Researcher: The target is Thioredoxin Disulfide Isomerase from Flavobacteriaceae: MCMKPKFLMLLFFLPLGLMAQDWEQDYQKVVQRASQENKLILLVFSGSDWCAPCIKLERTIWQSEEFQNHANANYVLYRADFPRKKANRLPNPILNQNKALAERFNTNGLFPLVILMRADETVLGQTGYKKLDPNAYIDHLNSFLIK

The starting minibinder is: DDDDEDEFYDRHFDRNVEQDARFFIEDVDDDDEFVDYLFRLKDYDQRYAGRRLFAALARHRREPRARRYLRLLMRIFGENEDDARFFRRALRAQ

The predicted pose of the binder on its target:
């Protein structure tokens, strides 16, 4: 009886998916986790299927090994996404949560907007797309801590 | 409801289209990346977005890269006569 390959594939896929996409789905859990784990919040406003510099940030920074290692140690990640294609539309509760975040933190409606905050939601700095490699982008984010 | 959602997303595009034009002019050095983006816009029935991006790039037509992207936009969207007329009008306004 060869059950091992099926169970092994399921185990590998599930853990890898969770580790590779550690973006929280619920903003209230973001604040709670940041406080409990003594981490910062990285809040990203994105238009994942229409915003050209957002798409480039995803491909070149958010998916990089350097950023993922840094973020796993230092951030709770939340993407306030606003996809336009109907097939990509977020469920209304999530979309309404993202709209409420934009009313609080992205009043100008600019995309991308990348905000570094403490767990109490004190804004430490904000930035956008920059043509930087991953380590330079991380250094840019860390510069908000030196104030 | 669908019309209301389209207005919501078109407003976000309008607020960001000048930034997107500068992004393509200043930071993108790959015609294939621009063309891939145009096909994303086209997939969503994005004649409005294509026209707005064209107008934004036309304001920068002194830049050689903007002129190259305007030609690509015309090739991909300009088979539609209404879009082609809009593109010609946008160029004359500059």
């Amino acid at each position: 009886m060869c059950m091992k390959p099926k169970f092994l594939m399921l185990l590998f896929f599930l853990p890898l998916g969770l580790m590779a996409q550690d973006w929280e789905q619920d903003y209230q859990k973001v604040v709670q986790r940041a406080s409990q784990e003594n981490k910062l919040i990285l809040l990203v406003f994105s238009g994942s299927d229409w915003c050209a510099p957002c798409i480039k940030l995803e491909r070149t920074i958010w998916q990089s090994e350097e950023f993922q290692n840094h973020a796993n140690a230092n951030y709770v990640l939340y993407r306030a996404d606003f996809p336009r294609k109907k097939a990509n539309r977020l469920p209304n509760p999530i979309l309404n949560q993202n709209k409420a975040l934009a009313e609080r933190f992205n009043t100008n409606g600019l995309f991308p907007l990348v905000i570094l905050m403490r767990a109490d939601e004190t804004v430490l700095g904000q930035t956008g797309y920059k043509k930087l490699d991953p380590n330079a982008y991380i250094d840019h984010l860390n510069s908000f801590l030196i104030k | 409801d669908d019309d209301d959602e389209d207005e919501f997303y078109d407003r976000h595009f309008d607020r960001n289209v000048e930034q997107d034009a500068r992004f393509f002019i200043e930071d993108v050095d790959d015609d294939d990346e621009f063309v891939d983006y145009l096909f994303r816009l086209k997939d969503y029935d994005q004649r409005y977005a294509g026209r707005r991006l064209f107008a934004a790039l036309a304001r920068h037509r002194r830049e050689p890269r903007a002129r190259r992207y305007l030609r690509l936009l015309m090739r991909i969207f300009g088979e539609n006569e209404d879009d082609a007329r809009f593109f010609r009008r946008a160029l004359r306004a500059q």

Modeller: All structures and binding outcomes here are computed predictions, not laboratory measurements.

Researcher: In the binder's second helix, Tyr37 hydrogen-bonds to the backbone of target Trp50 and touches Ala52, while Arg40 rests on target Ile55. Suppose Tyr37Phe and Arg40Tyr are introduced. What happens to binding?

Modeller: It probably weakens, so the start remains the reference, our best design so far. Phe37 touches target Ala52, Ile55 and Lys56, and Tyr40 still meets Ile55. Losing the hydroxyl's hydrogen bond may explain it, but neither change is isolated.

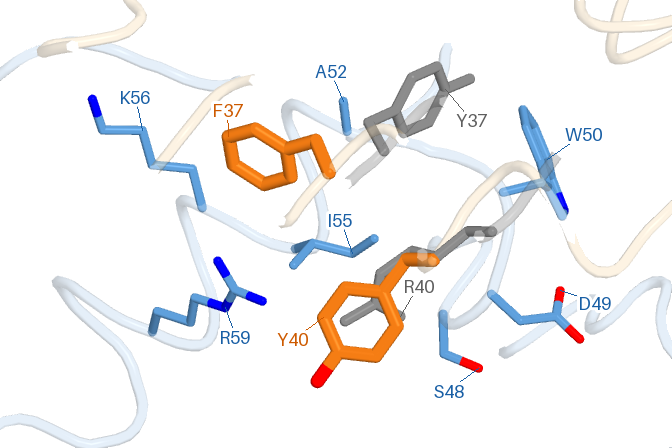
Tyr37Phe and Arg40Tyr near target Trp50, Ala52 and Ile55, with old side chains gray, new ones orange and target residues blue. Dashes in these pictures mark polar contacts in a single prediction; the description keeps to bonds found in a majority of the models.

Researcher: Asn16, in the binder's first helix, hydrogen-bonds to the backbone of target Gly109 and Phe111. Glu33, in the second, forms a salt bridge with target Lys56. How do Asn16Glu and Glu33Asp alter the interaction?

Modeller: The predicted interaction is greatly diminished, with no reliable placement of the binder. Glutamate lacks asparagine's hydrogen-bond donor, and aspartate has less reach than glutamate; either could matter.

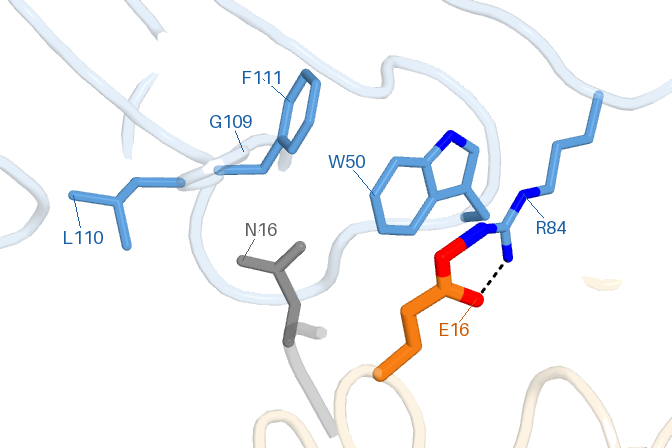
Asn16Glu beside target Gly109, Leu110 and Phe111.

Researcher: The binder's Phe23, in helix one, lies against target Ala52, Pro53, Lys56 and Tyr129. What does Phe23Glu do to affinity?

Modeller: It lowers predicted affinity sharply. No dependable pose emerges, probably because a charge is costly to bury against this largely nonpolar patch.

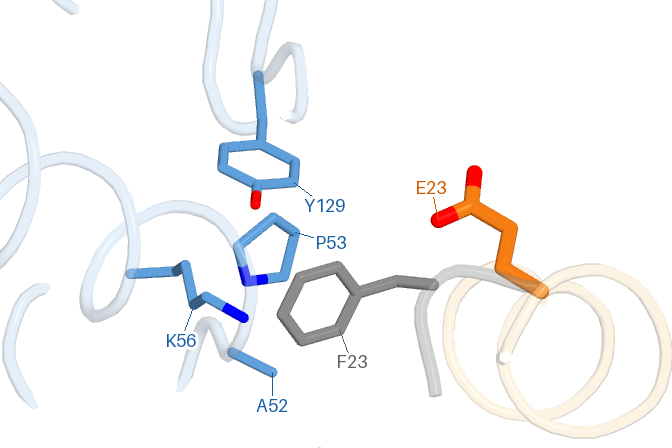
Phe23Glu among target Ala52, Pro53, Lys56 and Tyr129.

Researcher: Is Phe23Leu, at that same patch, an improvement?

Modeller: No, a large predicted regression. Leucine keeps target Ala52, Pro53 and Tyr129 but loses Lys56. Hydrophobicity alone seems insufficient without the broad, flat ring.

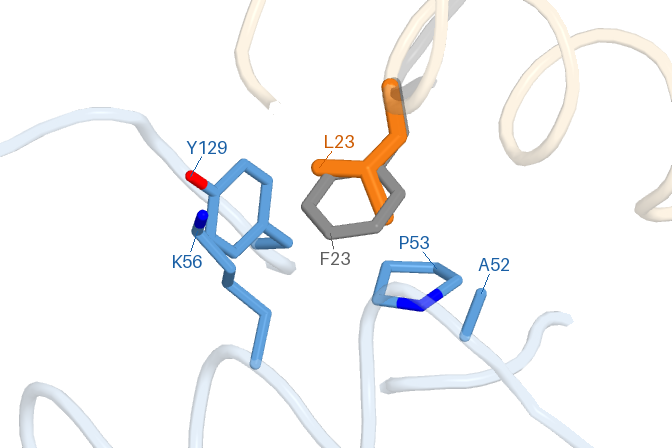
Phe23Leu near target Pro53, Lys56 and Tyr129, with the old binder laid onto the new pose.

Researcher: Which way does affinity shift if Phe23Leu comes with Arg40Ala, at the residue touching target Ile55?

Modeller: Steeply downward in the prediction, and the pose becomes uncertain. Phe23Leu is already very costly alone, so the alanine's share is unclear.

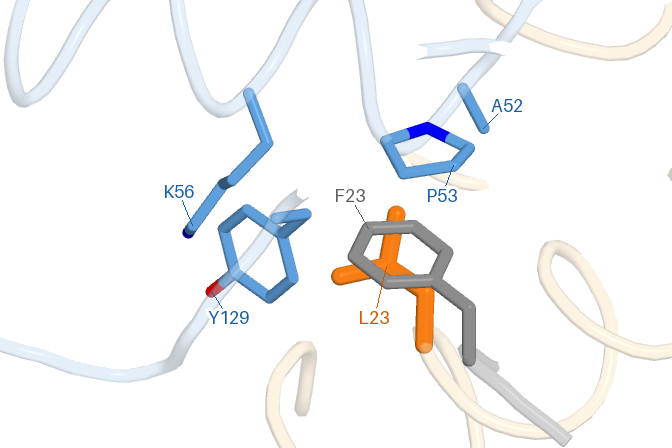
Phe23Leu with target Ala52, Pro53, Lys56 and Tyr129.

Researcher: His12, in the binder's first helix, contacts target Trp50 and Phe111. Does His12Leu compromise binding?

Modeller: It doesn't; it strengthens predicted binding, and this variant becomes the reference. Leu12 keeps those neighbors and adds target Phe82. This aromatic cluster likely suits a nonpolar side chain better than histidine, whose nitrogens need polar partners.

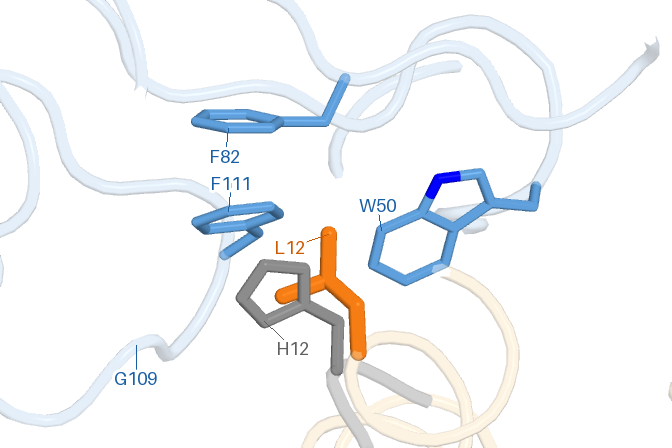
His12Leu among target Trp50, Phe82 and Phe111.

Researcher: In that helix, Asp20 hydrogen-bonds to the backbone of target Ala52, beside the patch under binder Phe23. Suppose the next step introduces Asp20Ala and Phe23Arg. What happens?

Modeller: Binding is expected to weaken greatly, and the binder has no clear placement. That fits a need for the ring at 23, although the alanine also removes a hydrogen bond.

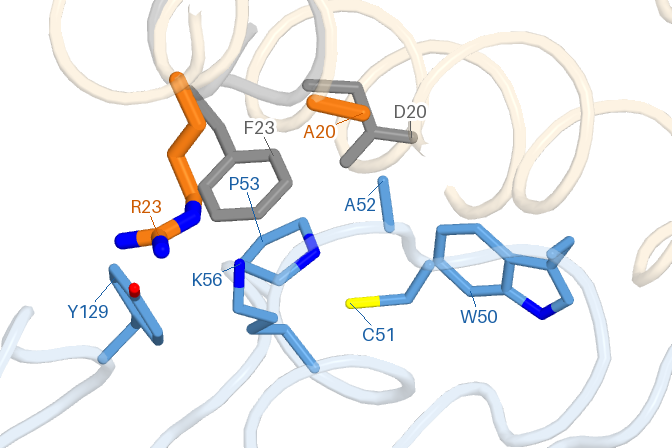
Phe23Arg and Asp20Ala near target Ala52, Pro53 and Tyr129, with the variant laid onto the earlier pose.

Researcher: Binder Asp27, in helix one, touches target Tyr129 and has a backbone hydrogen bond with Lys131. Binder Tyr37 meets target Trp50, Ala52 and Ile55. How do Asp27Glu and Tyr37Asn alter the interaction?

Modeller: The modelled interaction is diminished. Glu27 retains only Tyr129, and Asn37 only Ala52. Asparagine is probably too short to bond with Trp50's backbone, though either change could be responsible.

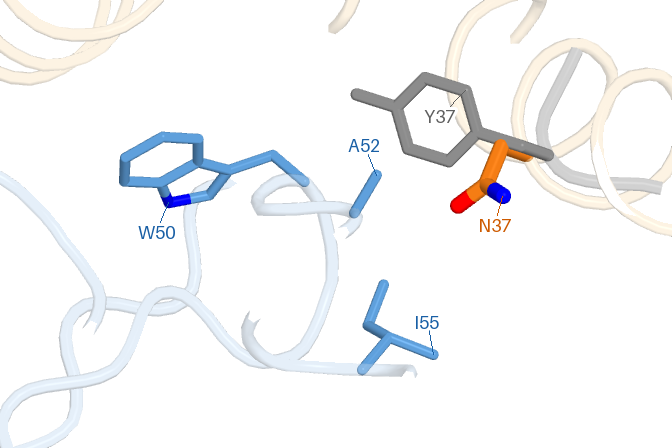
Tyr37Asn beside target Trp50, Ala52 and Ile55.

Researcher: Besides its hydrogen bonds, binder Asn16 touches target Trp50 and Leu110, and binder Arg40 still meets Ile55. What do Asn16His and Arg40Lys do to affinity?

Modeller: They lower computed affinity. Lys40 keeps target Ile55, and His16 bonds to target Gly109 but merely touches Phe111. The missing backbone bond is a plausible cause, unproven in a paired change.

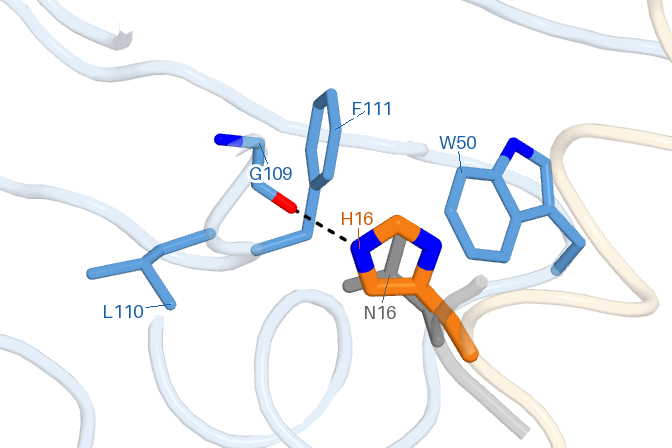
Asn16His near target Trp50, Gly109 and Phe111.

Researcher: In the binder's first helix, Asp10 pairs with target Arg84, and Phe13 leans on target Trp50. Are Asp10Gln and Phe13Tyr an improvement?

Modeller: No; predicted binding is neither better nor worse, so the reference stays. Gln10 has no lasting contact, while Tyr13 keeps Trp50. The salt bridge looks dispensable, and tyrosine preserves an aromatic face.

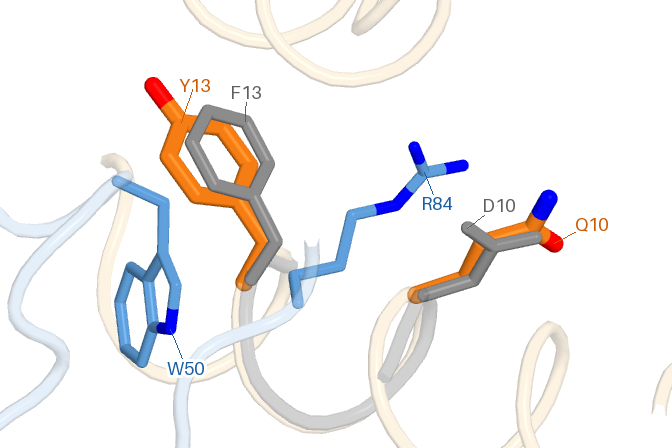
Phe13Tyr and Asp10Gln with target Trp50 and Arg84.

Researcher: Binder Asp43, in helix two, forms a salt bridge with target Lys85. Which way does Asp43Glu shift affinity?

Modeller: Neither way; predicted affinity is about unchanged. Glu43 makes no stable contact, but salt bridges appear elsewhere, to target Lys86 and Lys131, and may compensate.

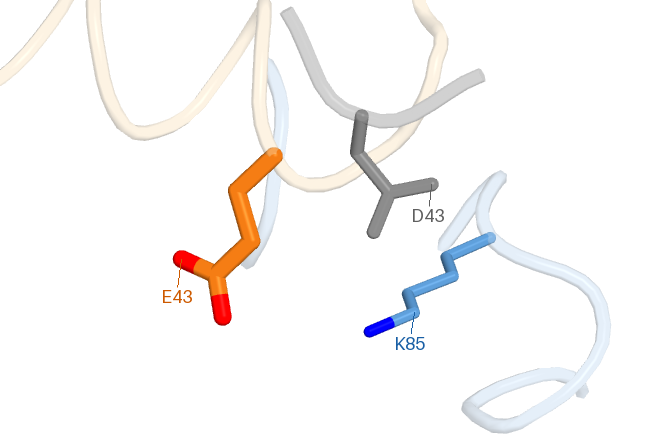
Asp43Glu beside target Lys85.

Researcher: Binder Arg15, in helix one, touches target Gly109. Does Arg15Trp compromise binding?

Modeller: No, modelled binding stays about level. Trp15 adds contact with target Leu110 and a hydrogen bond to Asn108's backbone. Losses elsewhere, including the bridge to target Lys85, may offset these. The reference keeps arginine.

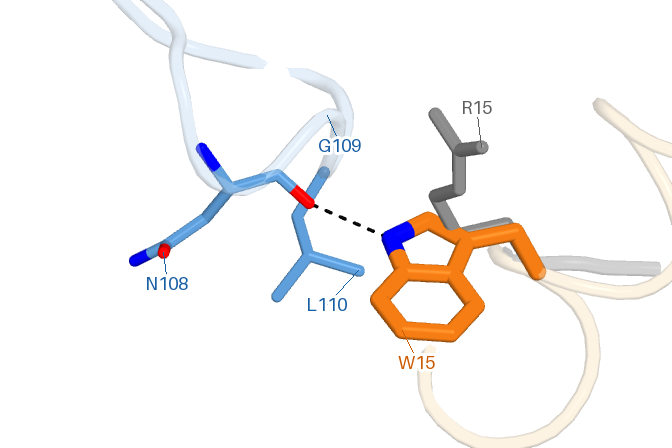
Arg15Trp near target Asn108, Gly109 and Leu110.

Researcher: Suppose Phe13Arg and Asn16Tyr replace the binder's ring on target Trp50 and its amide bonded to Gly109 and Phe111. What happens?

Modeller: Predicted binding weakens greatly. Arg13 sits near target Arg84, where like charges probably repel, and Tyr16 loses the hydrogen bond to Phe111. Both may contribute.

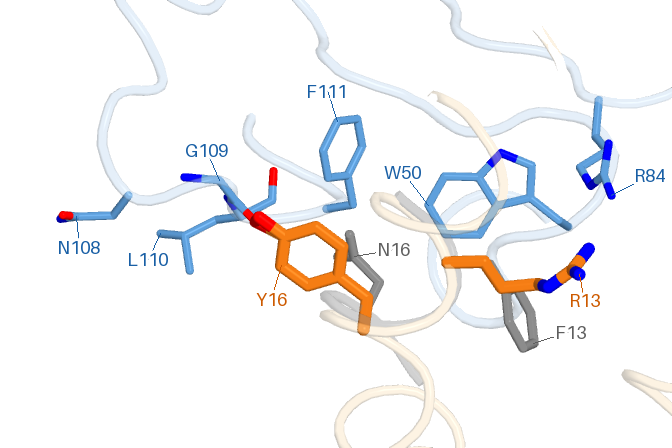
Asn16Tyr and Phe13Arg near target Trp50, Arg84, Gly109 and Phe111.

Researcher: Binder Asp20 bonds to the target's backbone at Ala52, and Gln46, in a binder loop, does so at Asp49. How do Asp20Ile and Gln46Asp alter the interaction?

Modeller: The predicted interaction is enhanced, and both join His12Leu in the reference. Ile20 lies against target Trp50, and Asp46 forms a salt bridge with target Arg84. Nonpolar burial and charge pairing may outweigh the lost hydrogen bonds, but the credit cannot be divided.

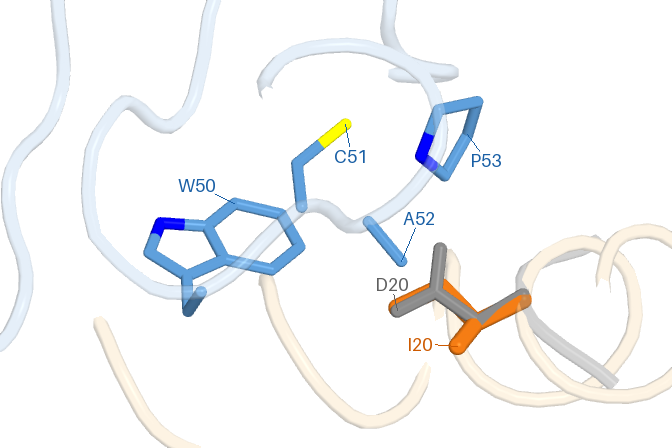
Asp20Ile beside target Trp50, Cys51 and Ala52.

Researcher: Binder Phe13 still rests on target Trp50. What does Phe13Lys alone do to affinity?

Modeller: It lowers expected affinity sharply. Lys13 sits against target Arg84 instead of Trp50, and the binder shifts. Lost aromatic packing and charge repulsion are likely reasons, consistent with the arginine and tyrosine variants.

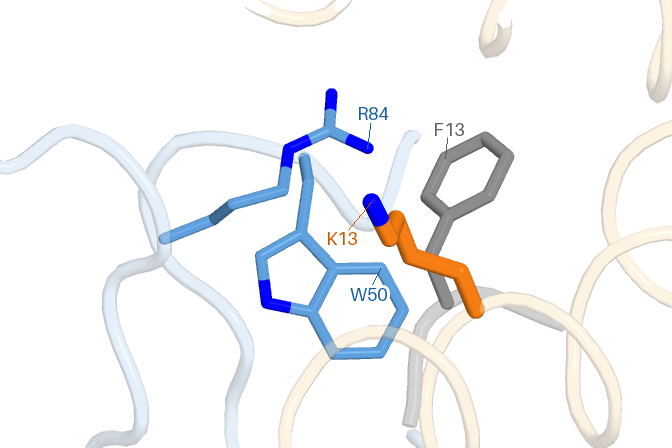
Phe13Lys with target Trp50 and Arg84.

Researcher: Binder Asp10 still pairs with target Arg84. Is Asp10Gln by itself an improvement?

Modeller: No; computed binding is much the same. Gln10 only grazes Arg84, again suggesting that this bridge contributes little.

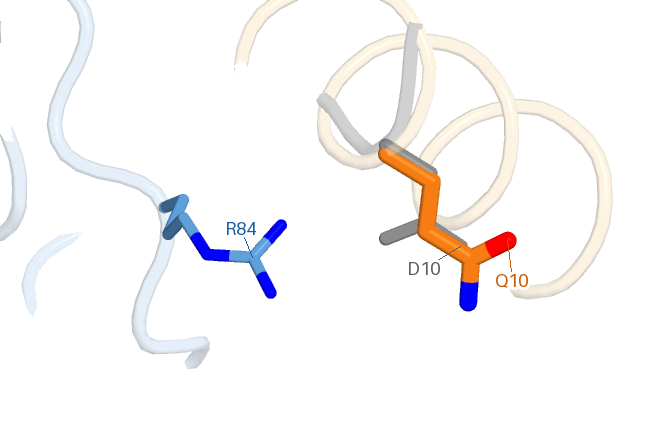
Asp10Gln beside target Arg84.

Researcher: In the binder's first helix, Asp6 pairs with target Lys86 and Arg89, and Phe24 touches target Ala52. Which way do Asp6Ser and Phe24Ser shift affinity?

Modeller: Neither way appreciably, according to the prediction. Ser6 just brushes Arg89, and Ser24 has no persistent contact. The old contacts may be peripheral, or offset by new backbone hydrogen bonds between binder Asp27 and target Lys56 and Lys131.

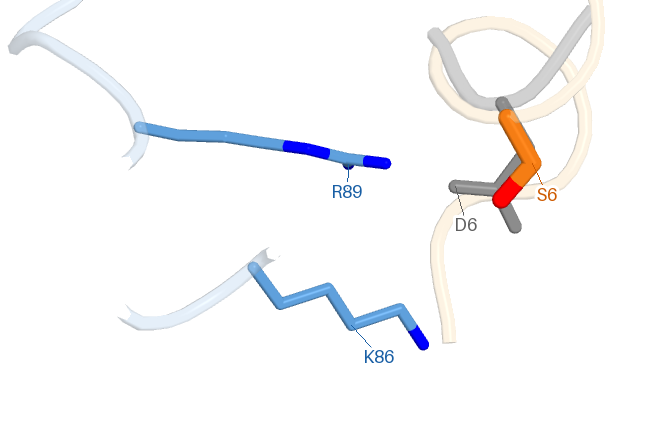
Asp6Ser near target Lys86 and Arg89.

Researcher: Which design is best overall?

Modeller: The reference carrying His12Leu, Asp20Ile and Gln46Asp. It has a confidently modelled interface and is predicted to bind far better than the start: DDDDEDEFYDRLFDRNVEQIARFFIEDVDDDDEFVDYLFRLKDYDDRYAGRRLFAALARHRREPRARRYLRLLMRIFGENEDDARFFRRALRAQ

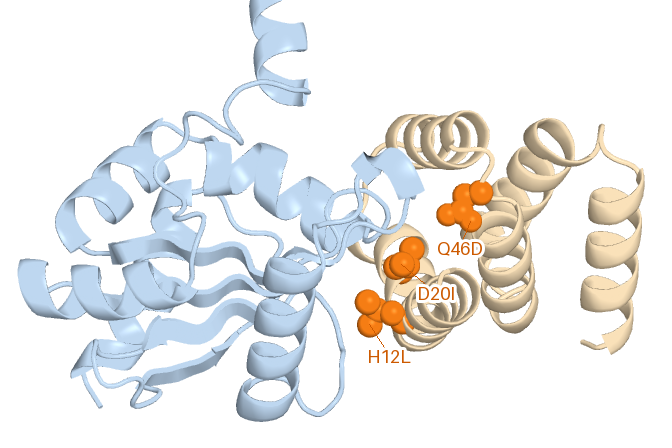
The whole final complex, with the target pale blue, the binder pale orange and side chains that differ from the start as orange spheres.

Researcher: What does this target want from a binder?

Modeller: The predictions favor nonpolar cover around target Trp50: leucine at binder position 12, an aromatic ring at 13, and isoleucine at 20, the last supported only alongside an aspartate at 46 facing target Arg84. They strongly favor phenylalanine at 23, against target Pro53 and Tyr129. Binder Asn16 and Tyr37 appear worth keeping for their hydrogen bonds to the target's backbone, although that evidence comes from paired changes.

They argue against positive charge at 13 and against a charged or smaller side chain at 23. The salt bridges from binder positions 6, 10 and 43 seem expendable in the variants seen, and positions 15 and 24 also show room for change.